Target, a Nostocales protein annotated as beta-1 3-glucan biosynthesis protein (possibly one domain of it): MKEILNRIEIWFNEHLPKVLADLNPGATESEIESLENQIGIQLPMSFREFYKWHNGQQGKTTGLFYGLEFLSLEGIFEQWKTWSDIIDVDETINEEIGGKSHIPGKVKEIYINKKWIPFVHDWGGNHIGIDFDPAERGRVGQVINFGRDEDVKFVLADDFESFLNWLMTQLESGNYIVDSEGYGSFNTMKPETEHFLDSVKLIYQSHL
Starting binder, a 76-residue minibinder: MTKKEAKEKLKRLRRLLIKGFFGPPRPYYGSPAYSDRRSDRGPKYYKELEKINRPLFKLVIKELKEVKDFLAKKDN

Structure prediction before any mutation:
């Protein structure tokens, strides 16, 4: 994790220094434990280390994850609670809407799951998050997309640290379009899309 | 309220929660190829929109619970 955090700081300090200035102070151990107690899930060590580095962003600039918001622990809980409340009041939503795993057997084929913990948000109810309830061939801690419009779930990485490594490899290889003022767009160059979640799925889909 | 009317109301409330509450898709500055460079809809705008919409979300959840309770009470 220390090496990956240094790569993040170097790249963002050079290309999007205002995004680094937008990051909250690191979370305390107690704050992380409070979230774990509220959601009933123990978060991976790499994820805890990431949030001790910075507790999401203030929201004054473009988002850390190719324009998408790096959720604070409070933001994680708010998004998780919103979905949890929907499931609790209408448990049939998963039968009525459903979902699909891009690679069969990796992600449970339901619409939303309380064990999918969001850490990225597009402001429209779409997320990247950690899957603690994978399907038979998936891995606990795998990184997936999910949310309002994310009908097909992709495994973006096998764990959180691998996801961050992939992200930095993309940025360091020059795969970005960015407004250095931090108010404009931040997305991939290959492919060019309207939304990073479209880009990431096209990248992973072409890998297979 | 009839059982048929309750089932139709359930569908409308579910749609409102999923497609209505979360706001517009695709933040304006999320893609340089398709975004307006002079948009005043930044992260702060979307955070304020969520604060405005949160009371509506709570009302819809309450209404949905009432409809679900009505349908369950009949147990048919």
């Amino acid at each position: 994790m220390k090496e990956i955090l240094n790569r993040i700081e170097i790249w963002f300090n050079e290309h999007l220094p205002k995004v680094l200035a937008d990051l909250n102070p690191g979370a305390t151990e107690s704050e992380i434990e409070s979230l774990e107690n509220q959601i009933g899930i123990q978060l991976p060590m790499s994820f805890r280390e990431f949030y001790k580095w910075h507790n999401g962003q203030q929201g004054k600039t473009t988002g850390l994850f190719y324009g998408l918001e790096f959720l604070s622990l409070e933001g994680i809980f708010e998004q998780w609670k919103t979905w949890s409340d929907i499931i609790d009041v209408d448990e049939t939503i998963n039968e009525e809407i459903g979902g699909k795993s891009h690679i069969p057997g990796k992600v449970k084929e339901i619409y939303i799951n309380k064990k999918w913990i969001p850490f990225v948000h597009d402001w429209g109810g779409n997320h990247i998050g950690i899957d603690f309830d994978p399907a038979e061939r998936g891995r606990v801690g795998q990184v997936i997309n999910f949310g309002r419009d994310e009908d097909v779930k992709f495994v973006l990485a096998d764990d959180f640290e691998s996801f961050l490594n992939w992200l930095m490899t993309q940025l360091e290889s020059g795969n970005y379009i960015v407004d250095s003022e931090g108010y404009g767009s931040f997305n991939t160059m290959k492919p060019e899309t309207e939304h990073f979640l479209d880009s990431v799925k096209l990248i992973y889909q072409s890998h297979l | 309220m009839t059982k048929k009317e309750a089932k139709e109301k359930l569908k409308r409330l579910r749609r409102l929660l999923i497609k209505g509450f979360f706001g517009p898709p695709r933040p304006y500055y999320g893609s340089p190829a398709y975004s307006d460079r002079r948009s005043d809809r930044g992260p702060k705008y979307y955070k304020e929109l969520e604060k405005i919409n949160r009371p509506l979300f709570k009302l819809v959840i309450k209404e949905l619970k009432e409809v679900k309770d009505f349908l369950a009470k009949k147990d048919n």

The binder lies across a target surface that mixes acidic and greasy patches. Binder helix 1 runs beside target residues Ile86, Asp90 and Ile93, with Asp149 close by. Binder helix 3 covers Thr82, Asp85, Ile86 and Val89, and its first turns reach Trp123 and Glu69. The stretch between these helices, which includes the short helix 2, faces Arg148, His195 and Asp198.

Nothing here is measured: the poses are computed, and the effect of each mutation is inferred from how well a structure prediction model rates the interface. "The parent" is the best design so far, and each variant is built from it and compared with it.

## Variant 1: R26V + K65V

Q: Following R26V + K65V, how does the binder compare with the parent in its predicted binding to the target?

A: It is predicted to bind far worse, so the parent stays. In the parent, binder Arg26 (helix 2) forms a salt bridge with target Asp198 and rests against His195, while Lys65 (helix 3) lies against Val89. The model settles on no reliable pose for the variant. Valine is short and uncharged, so it cannot keep the salt bridge, but the two mutations are not separated and either could be responsible.

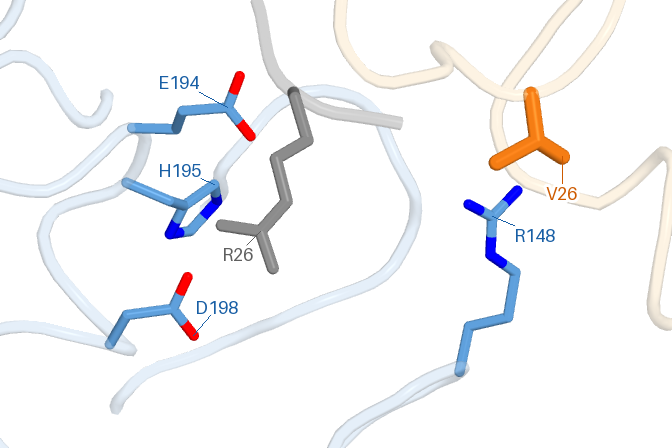
Binder mutation R26V, with the old side chain in gray, the new one in orange and target residues Arg148, Glu194, His195 and Asp198 in blue. Each close-up shows one of several predicted models, with close polar atoms joined by dashes; some don't hold up in repeat predictions, and the text doesn't count them.

## Variant 2: F22L + R54H + F57W

Q: Comment on whether F22L + R54H + F57W favours or disfavours binding to the target.

A: It is predicted to disfavour binding strongly, and the parent is kept. Binder Phe22, in the loop after helix 1, sits among target Thr82, Trp83 and Arg148. On helix 3, Arg54 hydrogen-bonds to Thr82, and Phe57 covers Thr82, Asp85 and Ile86. The variant gives no dependable pose, so its new contacts cannot be read. Tryptophan's extra bulk at 57 may fit poorly, but the blame cannot be divided among the three.

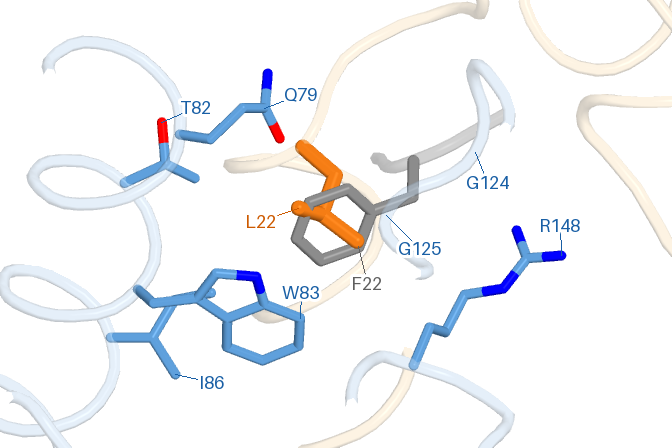
Binder mutation F22L beside target residues Thr82, Trp83, Ile86 and Arg148.

## Variant 3: F22Y + I61N

Q: Would the binder bind better or worse after F22Y + I61N?

A: Much worse, by prediction; the parent is unchanged. Tyrosine at 22 keeps the aromatic ring and adds a hydroxyl. At 61, on helix 3, the parent's isoleucine lies against target Asp85 and Ile86, and asparagine puts a polar group there. Again no trustworthy pose emerges. A polar side chain facing Ile86 is a plausible cause, though F22Y is not ruled out.

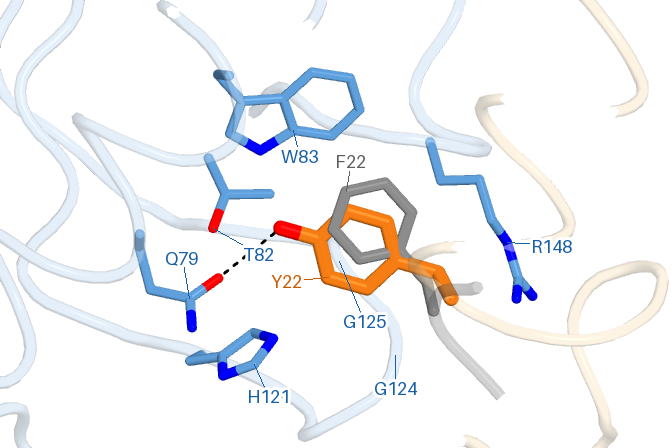
Binder mutation F22Y beside target residues Thr82, Trp83, His121 and Arg148.

## Variant 4: I18K + F21L

Q: Would I18K + F21L likely compromise the hold of the binder on the target?

A: Unlikely; the hold is predicted to tighten, and this variant becomes the parent. Ile18, on helix 1, touches target Trp83, Ile86, Ile93 and Tyr111. Lys18 instead forms a salt bridge with Asp151, hydrogen-bonds to the backbone of Arg148 and lies against Ile97 and Tyr111. Residue 21 has little contact before or after. Elsewhere, Lys19 loses its salt bridge with Asp149, while Arg26 gains a hydrogen bond to His195. The new charge pairing at 18 probably helps, although F21L is not tested apart from it.

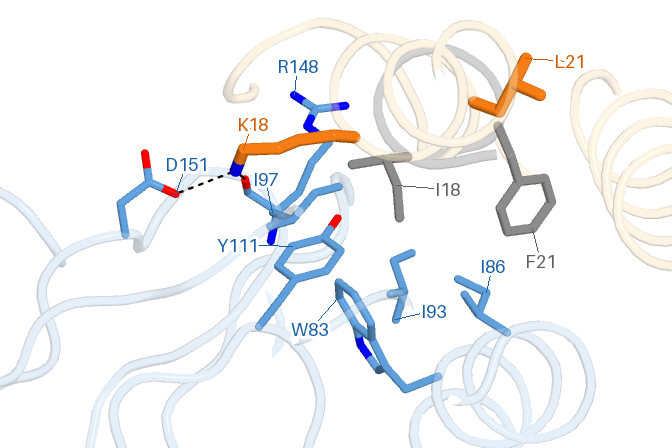
Binder mutations I18K and F21L, with target residues Trp83, Ile97, Tyr111, Arg148 and Asp151.

## Variant 5: R37P + D40E

Q: Predict the direction in which R37P + D40E shifts affinity for the target.

A: Upward; affinity is expected to rise, and both mutations are carried forward. Arg37, in the loop before helix 3, has no lasting contact with the target, whereas Pro37 rests on target Thr61, Thr62 and Tyr183. Residue 40 makes no lasting contact in either form. The whole pose shifts, and binder Tyr34 now meets Leu68, Trp123 and His195, while Pro27 leaves Asp122. Proline's nonpolar ring probably suits Tyr183, but the shift and the paired mutation blur the credit.

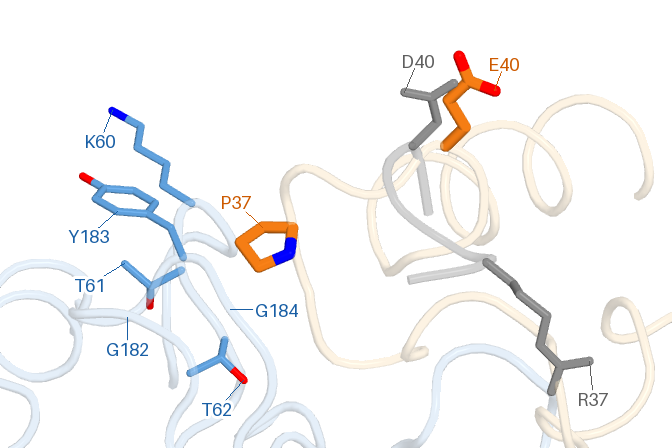
Binder mutations R37P and D40E, with target residues Lys60, Thr61, Thr62 and Tyr183.

## Variant 6: F22G + I61L + L64I

Q: How does the binder compare with the parent in its predicted binding after F22G + I61L + L64I?

A: It is predicted to bind better, and it becomes the parent. Gly22 gives up all of Phe22's contacts, including those with target Trp83 and Arg148. On helix 3, Leu61 touches Asp85 as well as Ile86, and Ile64 keeps the old leucine's place against Val89 and Asp90. Lys68 adds a salt bridge with Glu91, while Lys47 moves off Trp123 and Lys65 off Val89. The large side chain at 22 is evidently not essential in this combination, but the contacts do not show which mutation brings the gain.

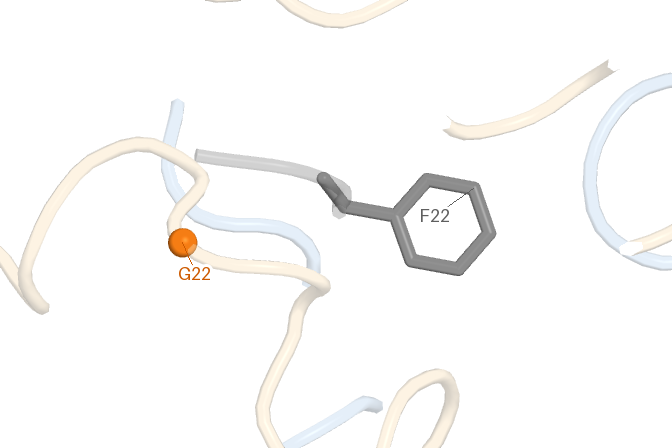
Binder mutation F22G, the old phenylalanine in gray, with no target residue close enough to be drawn.

## Variant 7: R26I

Q: Comment on whether R26I favours or disfavours binding to the target.

A: It is predicted to do neither, so the parent stays as it is. Arg26 has salt bridges with target Glu150 and Asp198 and lies against Asp149 and His195, but it also sits near Lys201, which carries the same charge. Ile26 drops all of this and touches Gly124 instead. Losing the attractions may be offset by losing the repulsion, which would explain the level result.

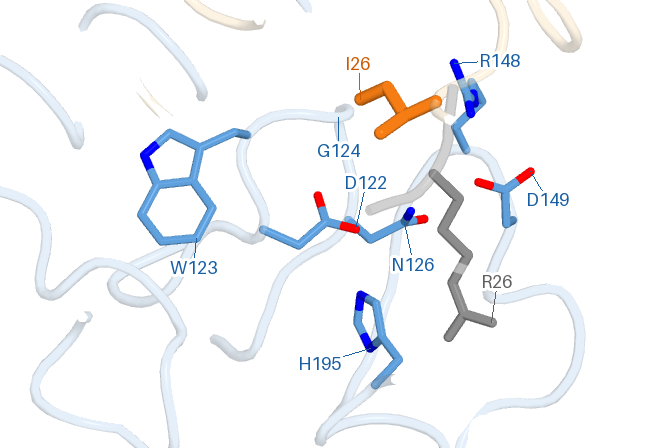
Binder mutation R26I among target residues Asp122, Trp123, Gly124, Arg148 and His195.

## Variant 8: Y34E

Q: Would the binder bind better or worse after Y34E?

A: Neither; binding is predicted to be similar, and the parent is retained. Tyr34, in the loop between helices 2 and 3, lies against target Leu68 and Trp123. Glu34 has no lasting contact, and neighbouring Ser35 leaves Gly67. In return, binder Tyr29 hydrogen-bonds to the backbone of Asp122 and touches Trp123 and His195. One aromatic residue may be making up for the loss of the other.

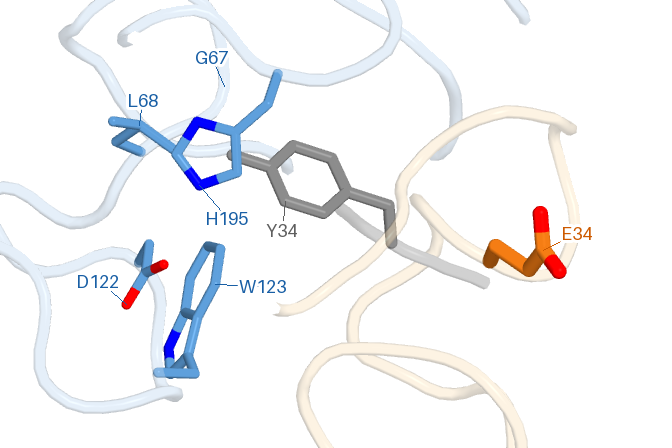
Binder mutation Y34E, with target residues Gly67, Leu68, Asp122, Trp123 and His195.

## Variant 9: K11M + R14M

Q: Would K11M + R14M likely compromise the hold of the binder on the target?

A: Yes, severely, according to the prediction; the parent stands. Both residues are on helix 1. Arg14 forms salt bridges with target Asp90 and Glu96, hydrogen-bonds to Thr92 and covers Ile93, while Lys11 lies against Glu96. The variant has no pose the model trusts. Methionine is uncharged and cannot pair with these acids, which is the likely reason, though the share of each position stays unknown.

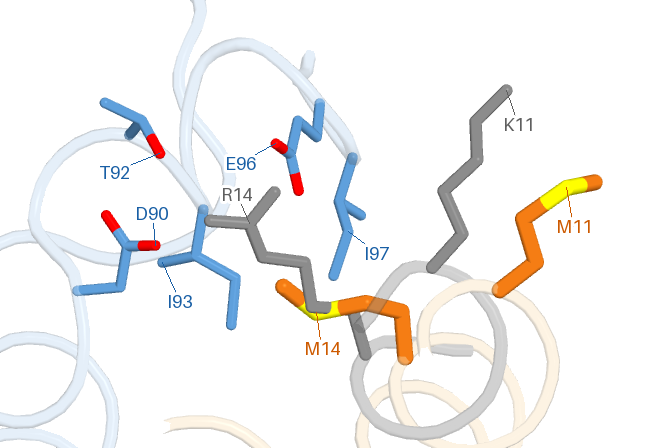
Binder mutations K11M and R14M facing target residues Asp90, Thr92, Ile93 and Glu96.

## Variant 10: G30Q + S35K

Q: Predict the direction in which G30Q + S35K shifts affinity for the target.

A: Upward; affinity is expected to rise, and the variant becomes the parent. Ser35 hydrogen-bonds to target Thr62 and touches Gly67. Lys35 keeps Gly67, adds Trp123, and hydrogen-bonds to Asn187 and to the backbone of Phe186 and Glu194. Residue 30, on helix 2, has at most a faint contact in either form. Tyr34 also gains a hydrogen bond to the backbone of Glu194, and Lys19's own backbone gains one to Arg148. Lysine's longer reach probably matters here, although G30Q is not tested separately.

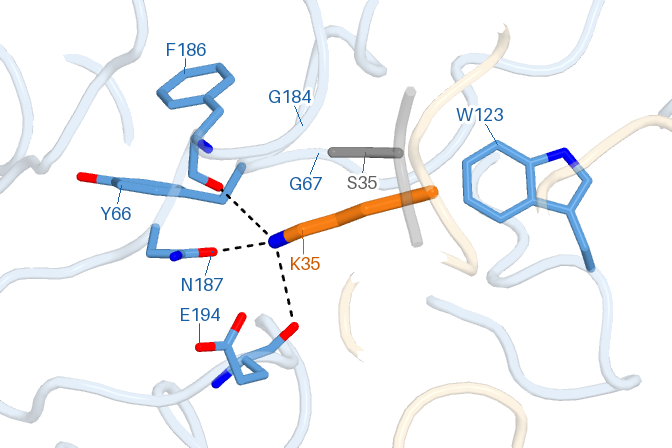
Binder mutation S35K, with target residues Gly67, Trp123, Phe186, Asn187 and Glu194.

## Variant 11: R38K

Q: Following R38K, how does the binder compare with the parent in its predicted binding to the target?

A: It is predicted to bind worse, so the parent is kept. Arg38, in the loop before helix 3, lies against target Tyr183, and Lys38 loses that contact despite keeping the positive charge. The hydrogen bond from Lys19's backbone to Arg148 and Pro32's contact with Glu194 also go, while Arg26 regains His195. Arginine's broad, flat end group probably suits the tyrosine ring better than lysine's slim one.

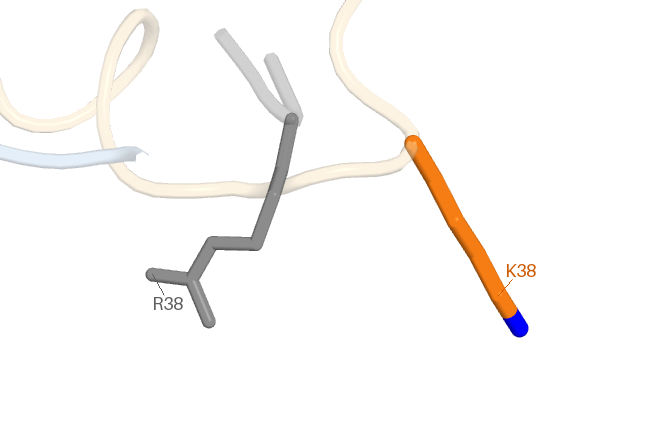
Binder mutation R38K, old arginine in gray and new lysine in orange, with no target residue close enough to be drawn.

## Variant 12: P25G + R26L

Q: Comment on whether P25G + R26L favours or disfavours binding to the target.

A: It is predicted to do neither, and the parent remains. Residue 25 merely grazes target Arg148 as proline, and Arg148 and Asp149 as glycine. Leu26 gives up Arg26's salt bridges with Glu150 and Asp198, along with its closeness to the like-charged Lys201, and only skims Arg148. Tyr34 also leaves Leu68. As an inference, lost attraction and relieved repulsion at 26 may roughly cancel.

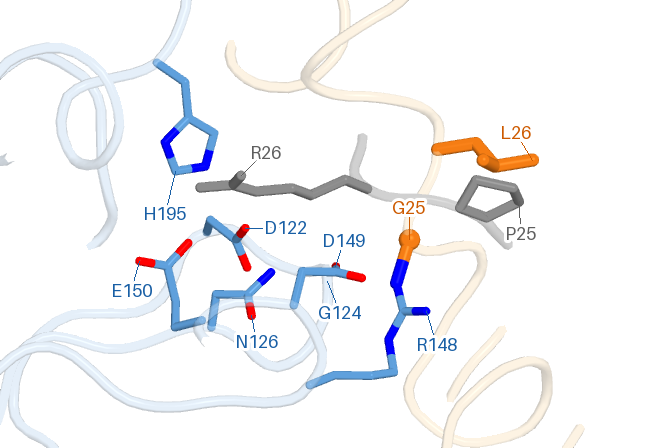
Binder mutations P25G and R26L near target residues Arg148, Asp149, Glu150 and His195.

## Variant 13: R38I + F57L

Q: Would the binder bind better or worse after R38I + F57L?

A: Worse, apparently, by prediction, and the parent is not replaced. Ile38 loses target Tyr183. Leu57 still touches Ile86 but no longer Thr82. The pose shifts: Leu17 leaves Ile86 and Pro32 leaves Glu194, while Arg26 gains His195 and Tyr28 gains Glu194. Leucine is smaller than phenylalanine and has no aromatic ring, so it may cover this patch less well, but the two mutations cannot be told apart.

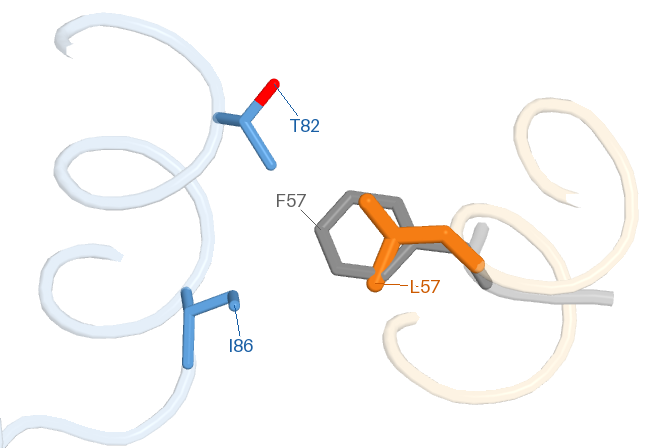
Binder mutation F57L beside target residues Thr82 and Ile86.

## Variant 14: Y46F

Q: Would Y46F likely compromise the hold of the binder on the target?

A: Unlikely; the hold is predicted to tighten, and Phe46 is carried forward. The mutation, on helix 3, only removes a hydroxyl. Tyr46 lies against target Trp123, and Phe46 touches it only lightly, so the contacts at this position do not explain the gain. Elsewhere, Lys35 gains a salt bridge with Glu194 and Tyr29 meets Asp122, which may account for it.

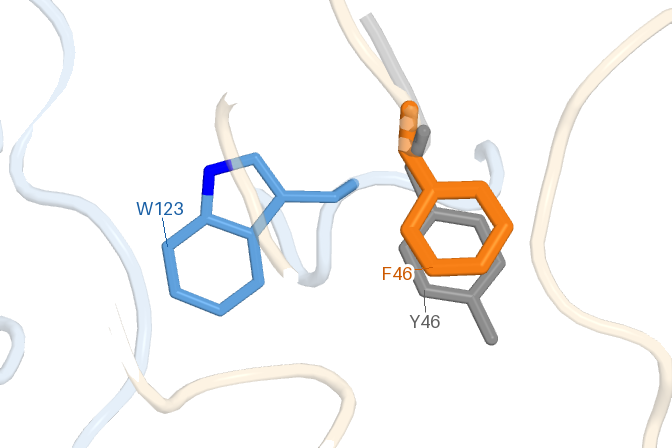
Binder mutation Y46F beside target residue Trp123.

## Variant 15: F57L + K65M

Q: Predict the direction in which F57L + K65M shifts affinity for the target.

A: Downward; affinity is expected to drop a long way, and the parent stays. Phe57 covers target Thr82, Asp85 and Ile86, while Leu57 only brushes Thr82. Residue 65 has a marginal contact with Val89 in both forms. On helix 1, Lys18 loses its salt bridge with Asp151 and its hydrogen bond to the backbone of Arg148. The smaller side chain at 57 probably leaves the patch poorly covered, though K65M may contribute.

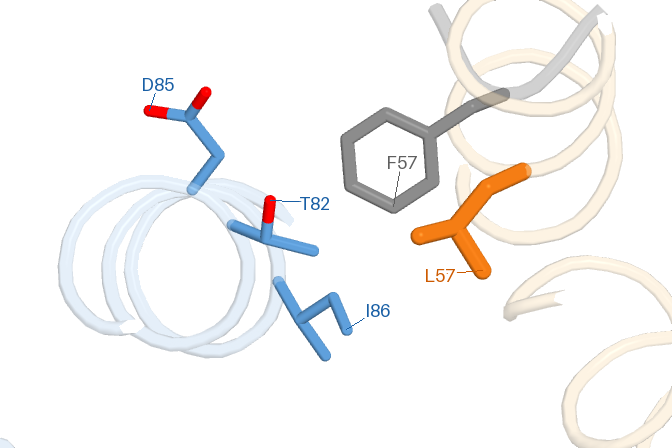
Binder mutation F57L beside target residues Thr82, Asp85 and Ile86.

## Variant 16: Y29V

Q: How does the binder compare with the parent in its predicted binding after Y29V?

A: It is predicted to bind worse, and the parent is kept. Tyr29, on helix 2, hydrogen-bonds to target Asp122 and rests against His195. Val29 has no lasting contact. Lys35 also loses its salt bridge and hydrogen bond with Glu194, although Arg26 gains a salt bridge with Glu150. Valine is smaller and has no hydroxyl, so it cannot replace the tyrosine's hydrogen bond, which is a likely part of the loss.

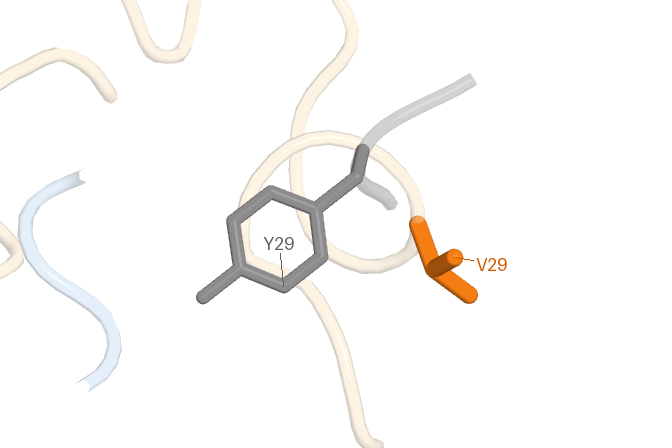
Binder mutation Y29V, old tyrosine in gray and new valine in orange, with no target residue close enough to be drawn.

## Variant 17: R38I + P43L

Q: Comment on whether R38I + P43L favours or disfavours binding to the target.

A: It is predicted to disfavour binding strongly, and the parent stands. Locally the contacts look richer: Ile38 swaps target Tyr183 for Thr62, Trp123 and Gly184, and Leu43, at the start of helix 3, adds Lys60 and Thr61 to Pro43's contact with Trp123. But the pose shifts, Tyr29 loses its hydrogen bond to Asp122, and Tyr34 leaves Leu68 and Trp123. Those distant losses may outweigh the local gains, and neither mutation can be singled out.

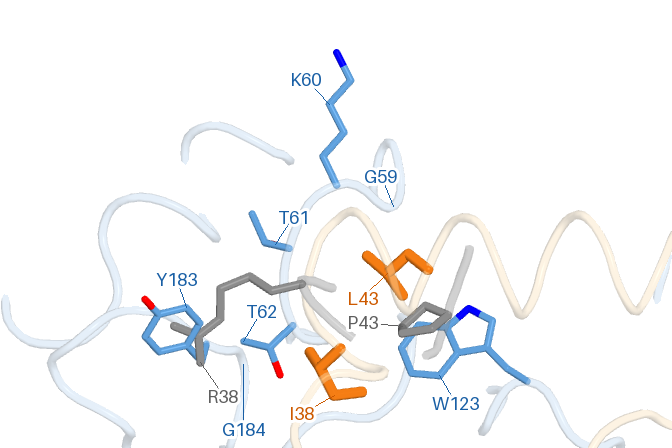
Binder mutations R38I and P43L, with target residues Lys60, Thr61, Thr62, Trp123 and Tyr183.

## Variant 18: Q30V + Y34N + R38Q

Q: Would the binder bind better or worse after Q30V + Y34N + R38Q?

A: Much worse, by prediction, so the parent is retained. Tyr34 lies against target Leu68, Trp123 and His195 and hydrogen-bonds to the backbone of Glu194; Asn34 only grazes Glu194. Gln38 barely reaches Tyr183, while Val30 gains His195. Tyr29 also loses its hydrogen bond to Asp122. Asparagine and glutamine are poor stand-ins for the larger tyrosine and arginine, a probable factor, but the effects are not separated.

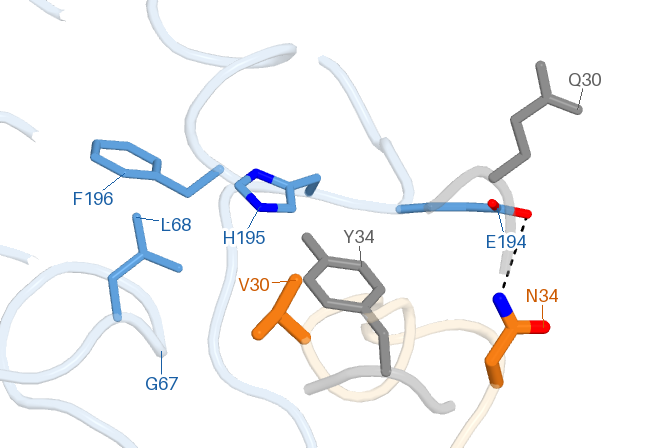
Binder mutations Q30V and Y34N, with target residues Gly67, Leu68, Glu194 and His195.

## The best design

The best design is the parent left after Variant 18. It carries I18K, F21L, F22G, G30Q, S35K, R37P, D40E, Y46F, I61L and L64I, and it is predicted to bind far better than the starting binder.

Final binder: MTKKEAKEKLKRLRRLLKKGLGGPPRPYYQSPAYKDPRSERGPKYFKELEKINRPLFKLVLKEIKEVKDFLAKKDN

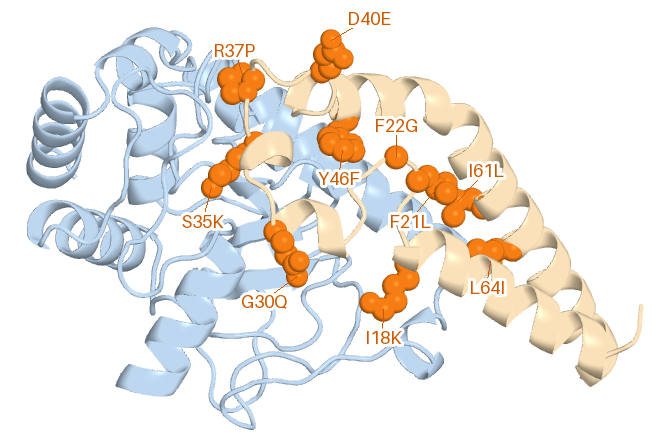
The final complex, with the target in pale blue, the binder in pale orange and the side chains that differ from the start as orange spheres.

## What this target wants from a binder

On helix 1, the predictions favor positive side chains facing the target's acids: Arg14 toward Asp90 and Glu96, Lys11 near Glu96, and Lys18 toward Asp151. Making 11 and 14 neutral together is predicted to be very costly.

On helix 3, they favor a greasy face against Thr82, Asp85, Ile86 and Val89: Phe57, Leu61 and Ile64. Every variant that replaces Phe57, with leucine or tryptophan, does worse, though always alongside other mutations. Asparagine at 61 is best avoided, with the same doubt. Lys68, never varied, meets Asp90 and Glu91.

In the middle stretch, the clearest evidence comes from single mutations: tyrosine beats valine at 29, beside Asp122 and His195, and arginine beats lysine at 38, against Tyr183. Lysine at 35, near Glu194 and Asn187, and proline at 37, near Tyr183, both arrive in favorable pairs. Keeping Pro43 against Trp123 looks prudent. At 46, phenylalanine is preferred to tyrosine, for reasons its own contacts do not show.

Some positions are forgiving. Isoleucine at 26 changes little, and so does leucine alongside P25G. Glycine is accepted at 22 in a favorable combination. Glutamate at 34 is neutral when tested, before Lys35 is in place, so Tyr34 may be less critical than its contacts suggest. The broad advice is to match charge to the acids, keep the helix 3 face nonpolar, and avoid trimming the side chains at 29, 38 and 57.